# Tuning an antibody Fv against a Corynebacterium lipoyl-binding domain

The antibody covered two stretches of strand and loop on a lipoyl-binding domain-containing protein from Corynebacterium, a surface that mixed charged and hydrophobic side chains.

Target: MDIFAPFAGHVRFEVVDGQSVAAGEHLAVVEAVKIEAPVAAPGPGVVRRDAAENFSAVAGGDLLLHLDELPDTRDRTGGAEL

Starting Fv: VH: QVQLQESGPGLVKPSETLSLTCTVSGFSVSSYHLHWVRQAPGKGLEWLGVIKVGFPTLYNTPFTSRLTISVDTSKNQFSLKLSSVTAADTAVYYCARSRNDAFDHWGQGTLVTVSS VL: EIVLTQSPDFQSVTPKEKVTITCRASQSVKRFVHWYQQKPDQSPKLLIKHASVLESGIPSRFSGSGSGTDFTLTINSLEAEDAATYYCQQAYEHPATFGQGTKLEIK

Predicted complex (target, then binder):
Amino acid sequence: MDIFAPFAGHVRFEVVDGQSVAAGEHLAVVEAVKIEAPVAAPGPGVVRRDAAENFSAVAGGDLLLHLDELPDTRDRTGGAEL
Amino acid sequence: QVQLQESGPGLVKPSETLSLTCTVSGFSVSSYHLHWVRQAPGKGLEWLGVIKVGFPTLYNTPFTSRLTISVDTSKNQFSLKLSSVTAADTAVYYCARSRNDAFDHWGQGTLVTVSS
Amino acid sequence: EIVLTQSPDFQSVTPKEKVTITCRASQSVKRFVHWYQQKPDQSPKLLIKHASVLESGIPSRFSGSGSGTDFTLTINSLEAEDAATYYCQQAYEHPATFGQGTKLEIK
């Protein structure tokens, strides 16, 4: 699944390429003059970073990273869910 | 193949402007974050700044008043200008590309000496 | 700014030995550390990304580990061609900063 910037600002990543994350884990913070927004993992998965560089400027809706979704402990295929 | 190469004068007088160009092949300057890094003789590496086409340029804090990084997409080049140089600016200057926060390709470097 | 302190500054080593270089950050940089090799009169060459990921084309005798503030570059069975200066670099916080370097020489 794709993870997007919530608004324009500078991105500070909390995770590296290939890192496993749990649901709710912070992936990045997008910083603007008066607004900071953490970007959290919607579910467990493996991070793929090849879109945005750390501390780069981003626009709202810009792709930050991909999250290759993992099933929970209930035997599910990752990344195929709607 | 990915290549970066620095060019410019090797000798600059104090108080003048150091000007370098990085010529890029194997990728477009508009597609990547592009950096300048320098290394004083016998010293470590110092990051100077980064440019990405379409975004504000970022500079290391000590250089914000003296450093300009620019890009020429038609020539596939990006450039550095450092004003009011002193002997402390004598260094090998590298251009570099980053991907996933790491400098994965570097130019060969060019020595710039600041001397009367 | 984040200061990286490498250890040792210099080491004279025998071929086939295991070599360990450390990098300590002044604050947590999580996994955002990269390692570079610089041979005399050459530009730096990326070896290790994000503490532990070997760059494509780098020999498997190089490995990296660490998280937070303490990081290690290991050269397993040193080759003569590995004589160089090694730098760690943090990419967690602007500005990017480098360690002071570790020079390896062959005995």
């Amino acid at each position: 699944m794709d993870i997007f910037a919530p608004f324009a600002g500078h991105v500070r990543f909390e995770v590296v390429d290939g890192q496993s994350v749990a649901a709710g884990e912070h992936l990045a913070v997008v910083e603007a003059v008066k607004i900071e927004a953490p970007v959290a993992a919607p579910g467990p998965g493996v991070v793929r970073r090849d879109a945005a560089e750390n501390f780069s400027a981003v626009a709202g809706g810009d792709l930050l990273l991909h999250l290759d979704e993992l099933p929970d402990t209930r035997d599910r295929t990752g990344g195929a869910e709607l | 193949q990915v290549q970066l190469q620095e060019s410019g004068p090797g000798l600059v007088k104090p108080s003048e402007t150091l000007s370098l160009t990085c010529t890029v092949s194997g990728f477009s300057v508009s597609s990547y974050h592009l950096h300048w890094v320098r290394q004083a003789p016998g010293k470590g590496l110092e990051w100077l700044g980064v440019i990405k086409v379409g975004f504000p340029t970022l500079y290391n804090t000590p250089f914000t008043s003296r450093l300009t990084i620019s890009v020429d997409t038609s020539k596939n080049q990006f450039s550095l200008k450092l004003s009011s140089v002193t002997a402390a600016d004598t260094a090998v200057y590298y251009c570099a590309r980053s991907r996933n926060d790491a400098f994965d390709h570097w130019g060969q470097g060019t020595l710039v000496t600041v001397s009367s | 700014e984040i200061v990286l302190t490498q250890s040792p500054d210099f080491q004279s080593v025998t071929p086939k030995e295991k070599v360990t270089i450390t990098c300590r950050a002044s604050q947590s940089v999580k996994r955002f550390v990269h390692w570079y090799q610089q041979k005399p009169d050459q530009s730096p060459k990326l070896l290790i990304k994000h503490a532990s990921v070997l760059e494509s084309g780098i020999p498997s005798r190089f490995s990296g580990s660490g998280s937070g503030t303490d990081f290690t570059l290991t050269i397993n069975s040193l080759e003569a061609e590995d004589a160089a200066t090694y730098y760690c670099q943090q990419a967690y916080e602007h500005p990017a900063t480098f360690g002071q370097g570790t020079k390896l020489e062959i005995k």

One stretch, target Arg12 to Gln19, faced the light chain. The other, target Arg49 to Ala57, faced the heavy chain loops and CDR-L3. Numbering here is sequential along each chain and follows no antibody scheme. All structures and outcomes were computed, and nothing was measured at the bench. Each mutant was built from and compared with the incumbent, the best design up to that point.

## The heavy chain loops

Heavy Phe55His + Asp101Asn decreased predicted affinity. Heavy Phe55 had rested against target Ala57, while heavy Asp101 had formed a salt bridge with target Arg49 and hydrogen bonds with Glu53 and Asn54, despite lying near the negative charge of Glu53. An amide would remove both the repulsion and the salt bridge, but the mutant could not be placed reliably, so the cause stayed open.

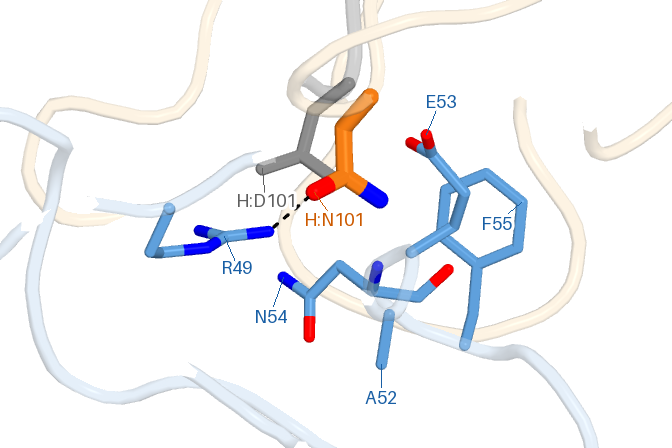
Heavy Asp101Asn, with the old side chain gray, the new one orange, and target residues including Arg49, Glu53 and Asn54 blue. Only one of the repeated predictions is pictured each time, with dashes for its possible hydrogen bonds; some don't hold up in repeat predictions, and the text doesn't count them.

Heavy His33Lys + Phe55Met was predicted to boost binding greatly and became the incumbent. Heavy His33 had lain against target Glu53 and Ser56. The lysine stayed beside Glu53 and added a hydrogen bond to the target Asn54 backbone. Heavy Met55 met target Ser56 instead of Ala57, and heavy Asn100 lost its contacts with target Arg49 and Glu53. A long cation plausibly suited this acidic spot, although the pair did not separate the two contributions.

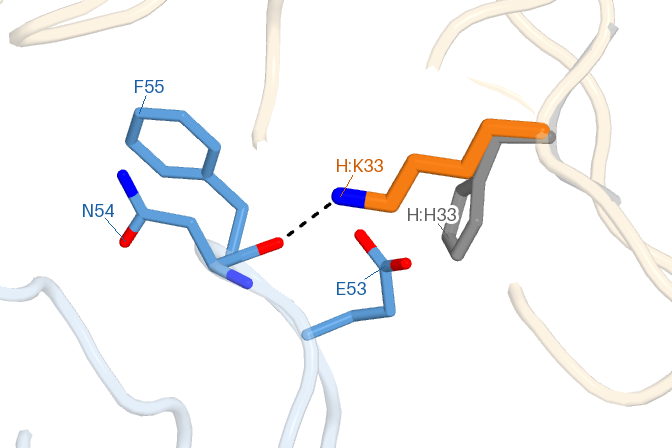
Heavy His33Lys beside target Glu53, Asn54 and Phe55, with the old binder laid onto the new pose.

Heavy Thr57Val left predicted affinity essentially unchanged and was not kept. Neither side chain made a lasting contact with the target, so exchanging a hydroxyl for a methyl in this part of CDR-H2 probably had little to act on.

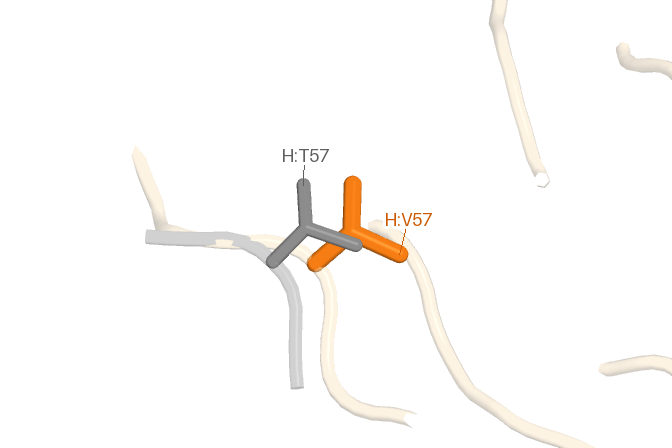
Heavy Thr57Val, with no target residue close enough to draw.

## CDR-L1 and neighboring CDR-L3

With light Arg31Pro, predicted affinity decreased sharply. The arginine had stretched along target Val16 and Gln19, whereas proline reached only Val16. The shorter reach may explain the loss, and proline's ring may also have constrained the backbone of CDR-L1 unfavorably.

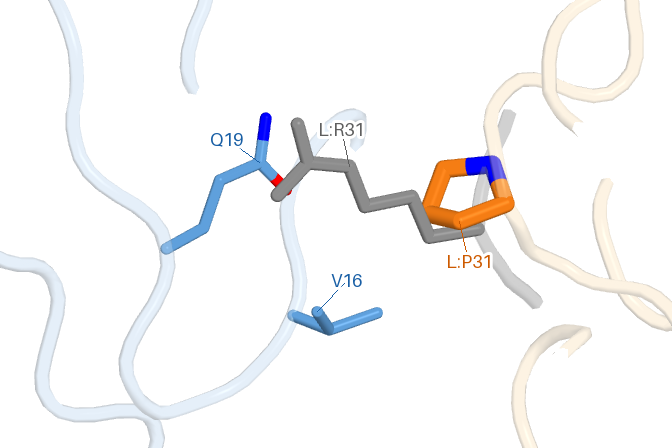
Light Arg31Pro next to target Val16 and Gln19.

Light Ala91Ile was predicted to diminish binding severely. The alanine had only grazed target Asn54 and Phe55, and the mutant gave no dependable arrangement of the complex. A residue with little contact can still sit in a tight space, and a beta-branched side chain may have been too bulky for this one.

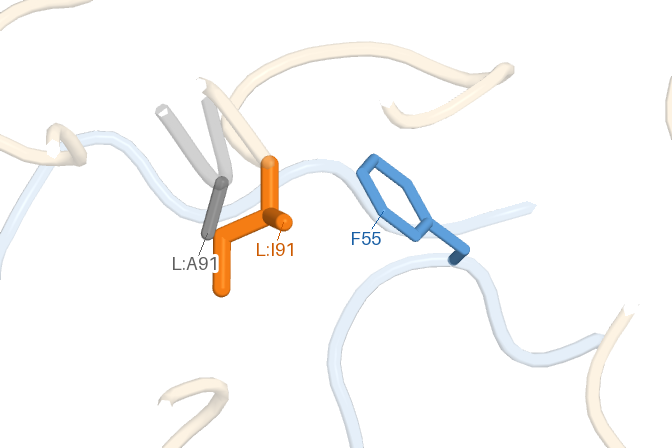
Light Ala91Ile near target Phe55.

Light Arg31Trp + Glu93Ile produced a large decrease in predicted affinity. In the incumbent, light Arg31 lay against target Val16 and Gln19, and light Glu93 just brushed target Phe55. Both substitutions traded a charge for hydrophobic bulk near a hydrophobic target residue, yet the Fv found no convincing position. Neither could be blamed individually.

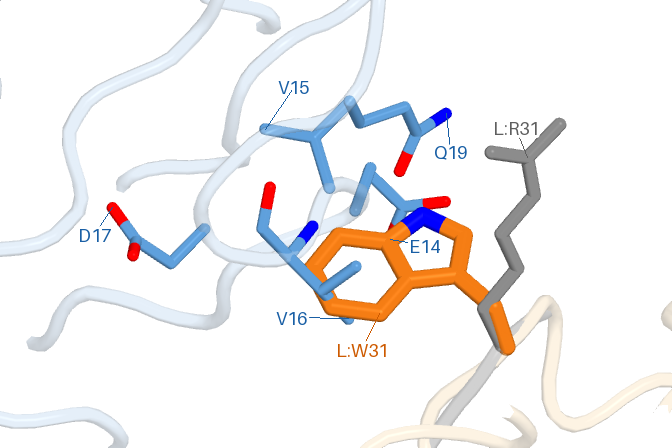
Light Arg31Trp along target Glu14 to Asp17 and Gln19, with the mutant laid onto the earlier pose.

Light Arg31Asn was expected to diminish binding greatly. Asparagine is polar but lacks arginine's charge and the long aliphatic stem available to target Val16 and Gln19. Its own contacts were too uncertain to read. Taken with proline and tryptophan, it suggested that this position needed a long, flexible and perhaps positive side chain.

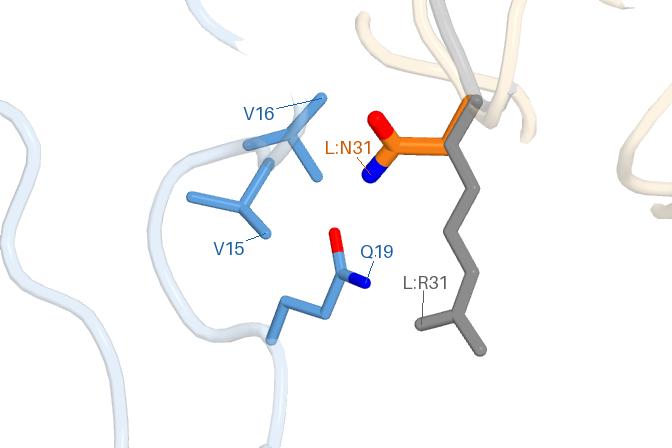
Light Arg31Asn by target Val15, Val16 and Gln19, superimposed on the earlier pose.

For light Phe32Glu, predicted affinity decreased steeply. The phenyl ring had covered target Phe13, Glu14, Val15 and Val16. Glutamate would give up that broad nonpolar face and bring a negative charge close to target Glu14. Both were likely penalties, though the model offered no trustworthy complex in which to check them.

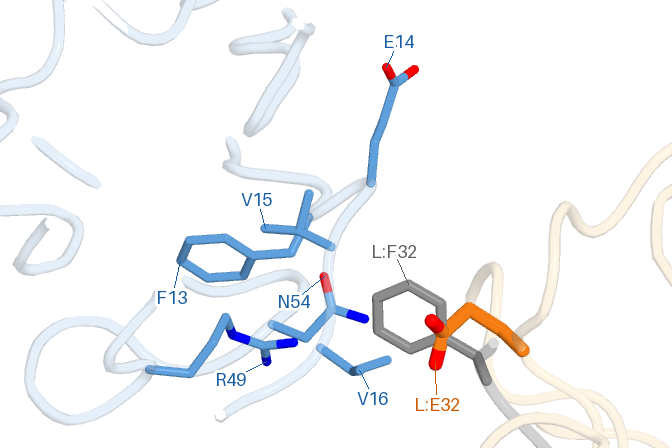
Light Phe32Glu with target Phe13 to Val16, Arg49 and Asn54.

## CDR-H3 and CDR-L3 around target Asn54 and Phe55

Heavy Met55Val + Asp101Trp was predicted to diminish binding by a wide margin. Heavy Met55 had leaned on target Ser56, and heavy Asp101 had hydrogen bonded to target Asn54 while sitting near Glu53. Valine might have fallen short, or the indole might have crowded CDR-H3. With the mutant's placement unresolved, either remained possible.

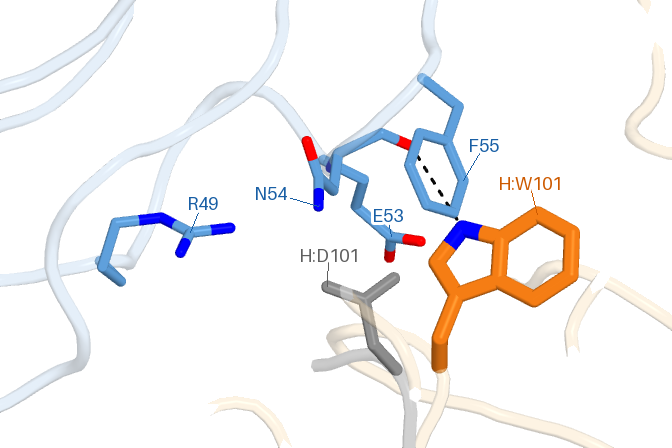
Heavy Asp101Trp among target Arg49, Glu53, Asn54 and Phe55.

Light Ala91Met + Tyr92Gln decreased predicted affinity greatly. Light Tyr92 had both rested on target Glu14 and hydrogen bonded to it, while light Ala91 skimmed target Asn54 and Phe55. No reliable binding geometry emerged. Glutamine can donate a hydrogen bond but has no ring, and methionine may have met the crowding suspected for isoleucine.

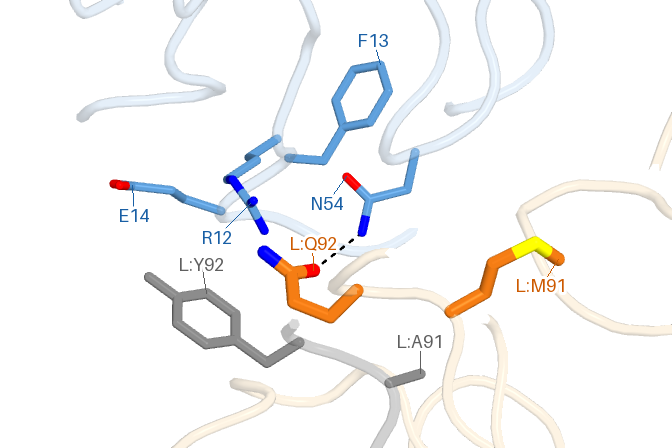
Light Ala91Met + Tyr92Gln with target Arg12, Phe13, Glu14 and Asn54.

Light Ala91Ser + His94Leu increased predicted affinity, and both substitutions were carried forward. Serine kept alanine's faint contact with target Asn54 and Phe55, and leucine took histidine's place against target Phe55. Elsewhere, heavy Lys52 gained a salt bridge with target Glu53. Leucine may have been a better nonpolar partner for the ring while serine stayed small enough to fit, but neither was tested alone.

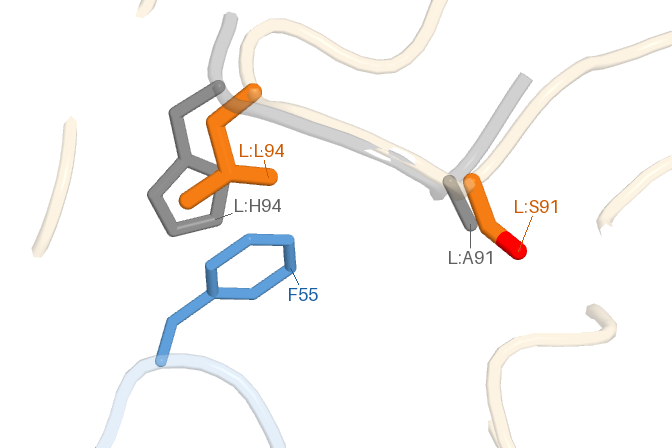
Light Ala91Ser + His94Leu around target Phe55.

The mutant heavy Asp101Tyr + light Tyr92Phe was predicted to diminish binding. Heavy Asp101, which formed a salt bridge with target Arg49 in this incumbent, gave way to a ring against target Phe55. Light Phe92 touched target Arg12 and Glu14 but had no hydroxyl to bond with Glu14. Heavy Asn100 gained a hydrogen bond to target Arg49, and heavy Lys52 lost its close fit against Glu53. The new contacts apparently did not repay the lost polar ones.

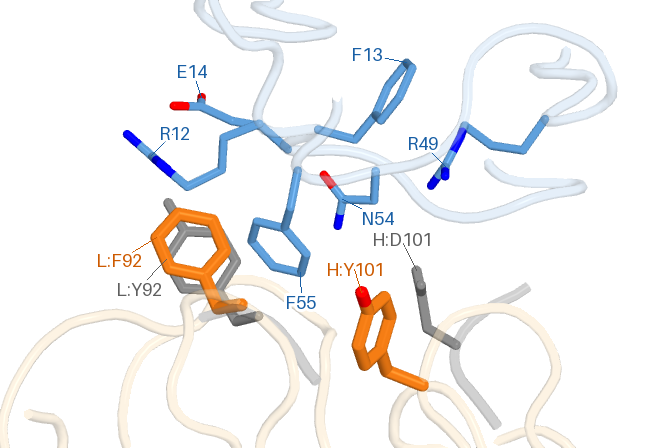
Heavy Asp101Tyr + light Tyr92Phe with target residues including Arg12, Glu14, Arg49 and Phe55.

With light Ala96Met, predicted affinity increased, making this mutant the incumbent. Alanine had made no steady contact, whereas methionine just reached target Phe55. Its flexible, nonpolar side chain may have filled spare room beside the ring, although so faint a contact explained the gain only in part.

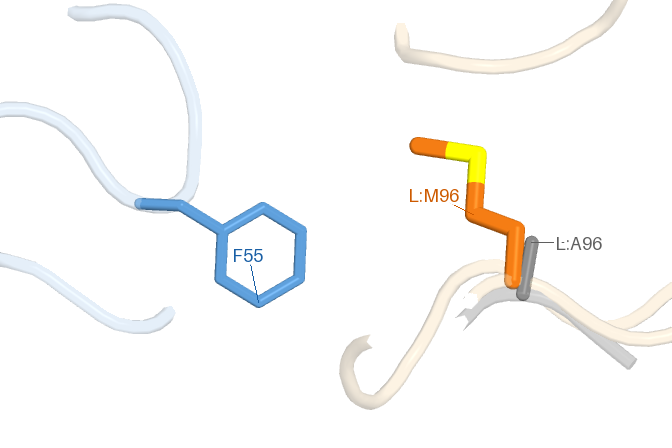
Light Ala96Met near target Phe55.

Light Glu93Gly made no appreciable difference to predicted affinity, so the glutamate stayed. Either residue made only glancing contact with target Phe55. Since the whole side chain could go without clear cost, it probably contributed little to the interface.

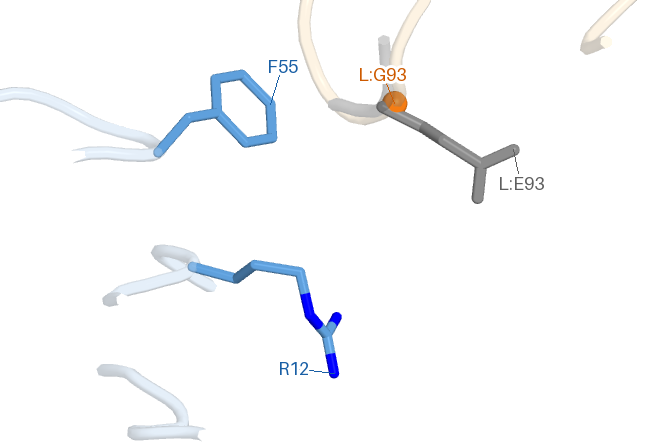
Light Glu93Gly with target Arg12 and Phe55.

## The patches around target Glu53 and Val16

Heavy Lys33His + light Leu94Met was predicted to diminish binding strongly. Heavy Lys33 had by now formed a salt bridge with target Glu53 as well as its hydrogen bond to the Asn54 backbone. Histidine still touched Glu53 but made neither bond. Heavy Lys52 and Met55 also let go of Glu53, while heavy Ser98 and Arg99 gained hydrogen bonds to it and Met55 reached target Ala57. Light Met94 stayed against target Phe55, so the contacts pointed toward the heavy substitution without isolating it.

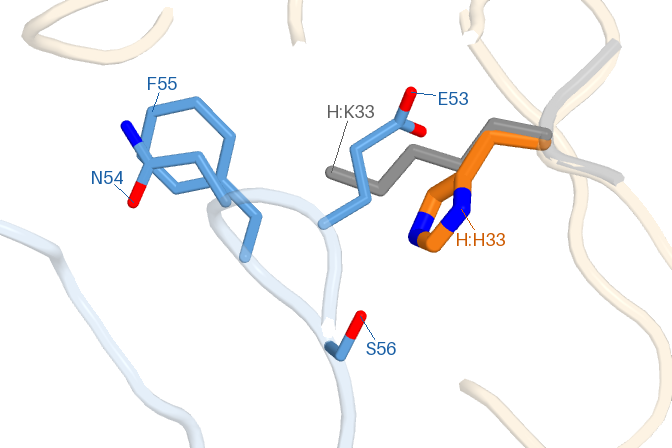
Heavy Lys33His beside target Glu53 to Ser56, with the old binder laid onto the new pose.

Heavy Asp101Arg + light His50Tyr brought a large decrease in predicted affinity. Heavy Asp101 had only marginal contact with target Asn54 and Phe55 in this incumbent, and light His50 sat against target Val16. The mutant's orientation was too uncertain to interpret. Arginine could have been repelled by target Arg49, or the larger ring could have fitted poorly at Val16.

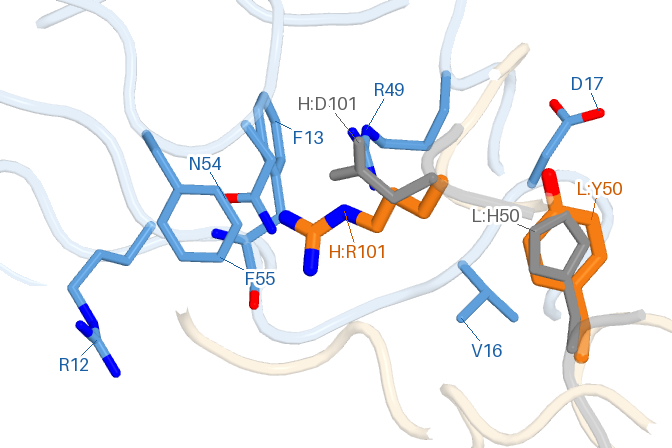
Heavy Asp101Arg + light His50Tyr on the earlier pose, with target residues including Val16, Arg49, Asn54 and Phe55.

Heavy Lys33Gln decreased predicted affinity. Glutamine kept the hydrogen bond to the target Asn54 backbone but replaced the salt bridge to Glu53 with a hydrogen bond. Heavy Lys52 and Met55 lost Glu53 as well. A salt bridge from heavy Asp101 to target Arg49, plus hydrogen bonds from light Ser91 to target Asn54 and light Tyr92 to target Arg12, did not compensate. This single substitution suggested that lysine's charge mattered beyond its reach and hydrogen bonding.

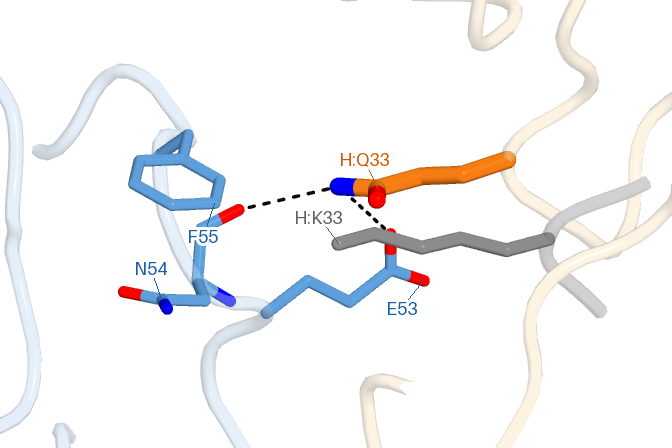
Heavy Lys33Gln with target Glu53, Asn54 and Phe55.

Light Arg31Tyr + Leu94Asp was expected to diminish binding drastically. Light Arg31 had spanned target Val16 and Gln19, and light Leu94 had nestled against target Phe55. The mutant settled into no credible complex. A rigid ring may have been a poor stand-in for arginine, and a carboxylate would be costly to bury against phenylalanine, but their effects could not be separated.

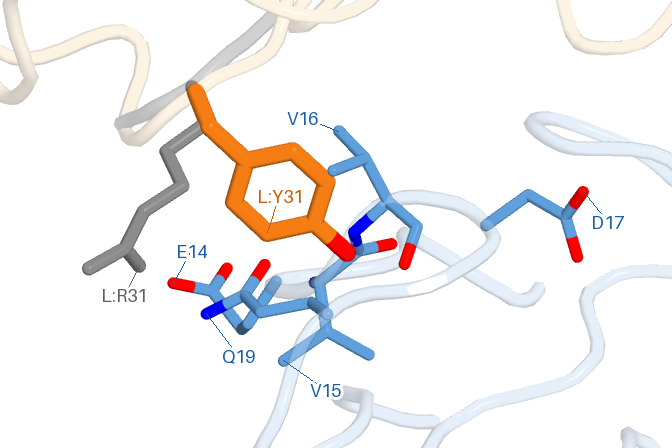
Light Arg31Tyr along target Glu14 to Asp17 and Gln19, overlaid on the earlier pose.

## The whole interface

The best design combined heavy His33Lys + Phe55Met with light Ala91Ser + His94Leu + Ala96Met. Its predicted affinity was far above that of the starting Fv, and its interface was modelled with confidence.

Final Fv: VH: QVQLQESGPGLVKPSETLSLTCTVSGFSVSSYKLHWVRQAPGKGLEWLGVIKVGMPTLYNTPFTSRLTISVDTSKNQFSLKLSSVTAADTAVYYCARSRNDAFDHWGQGTLVTVSS VL: EIVLTQSPDFQSVTPKEKVTITCRASQSVKRFVHWYQQKPDQSPKLLIKHASVLESGIPSRFSGSGSGTDFTLTINSLEAEDAATYYCQQSYELPMTFGQGTKLEIK

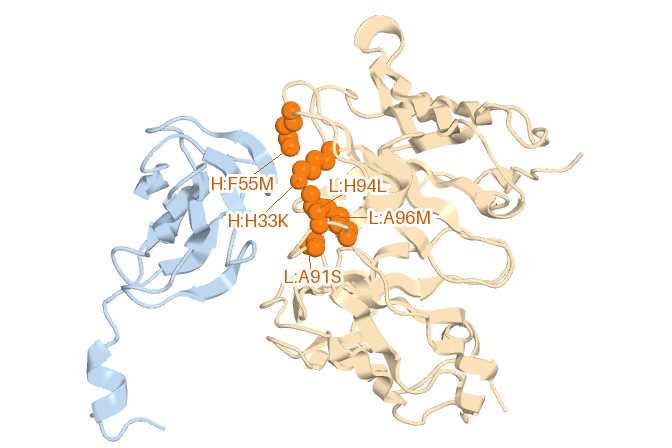
The final complex, with the target pale blue, the binder pale orange, and side chains that differ from the start as orange spheres.

The predictions favored positive charge around target Glu53, supplied by heavy Lys33 and Lys52, with heavy Met55 alongside and heavy Asn100 bonding to the target Arg49 backbone. Around target Phe55, they favored nonpolar side chains at light 94 and 96 and a small one at light 91.

Along target Phe13 to Gln19, the favored design had an aromatic ring at light 32, arginine at light 31, and light His50 against target Val16. Target Glu14 received a salt bridge from light Lys30 and a hydrogen bond from light Tyr92.

The predictions argued against bulk at light 91, an acid at light 32, replacing light Arg31, and removing the charge at heavy 33. Replacing heavy Asp101 or light Tyr92, or putting an acid at light 94, also fared poorly, though only in double mutants. Heavy 57 and light 93 appeared indifferent to the one substitution tried at each.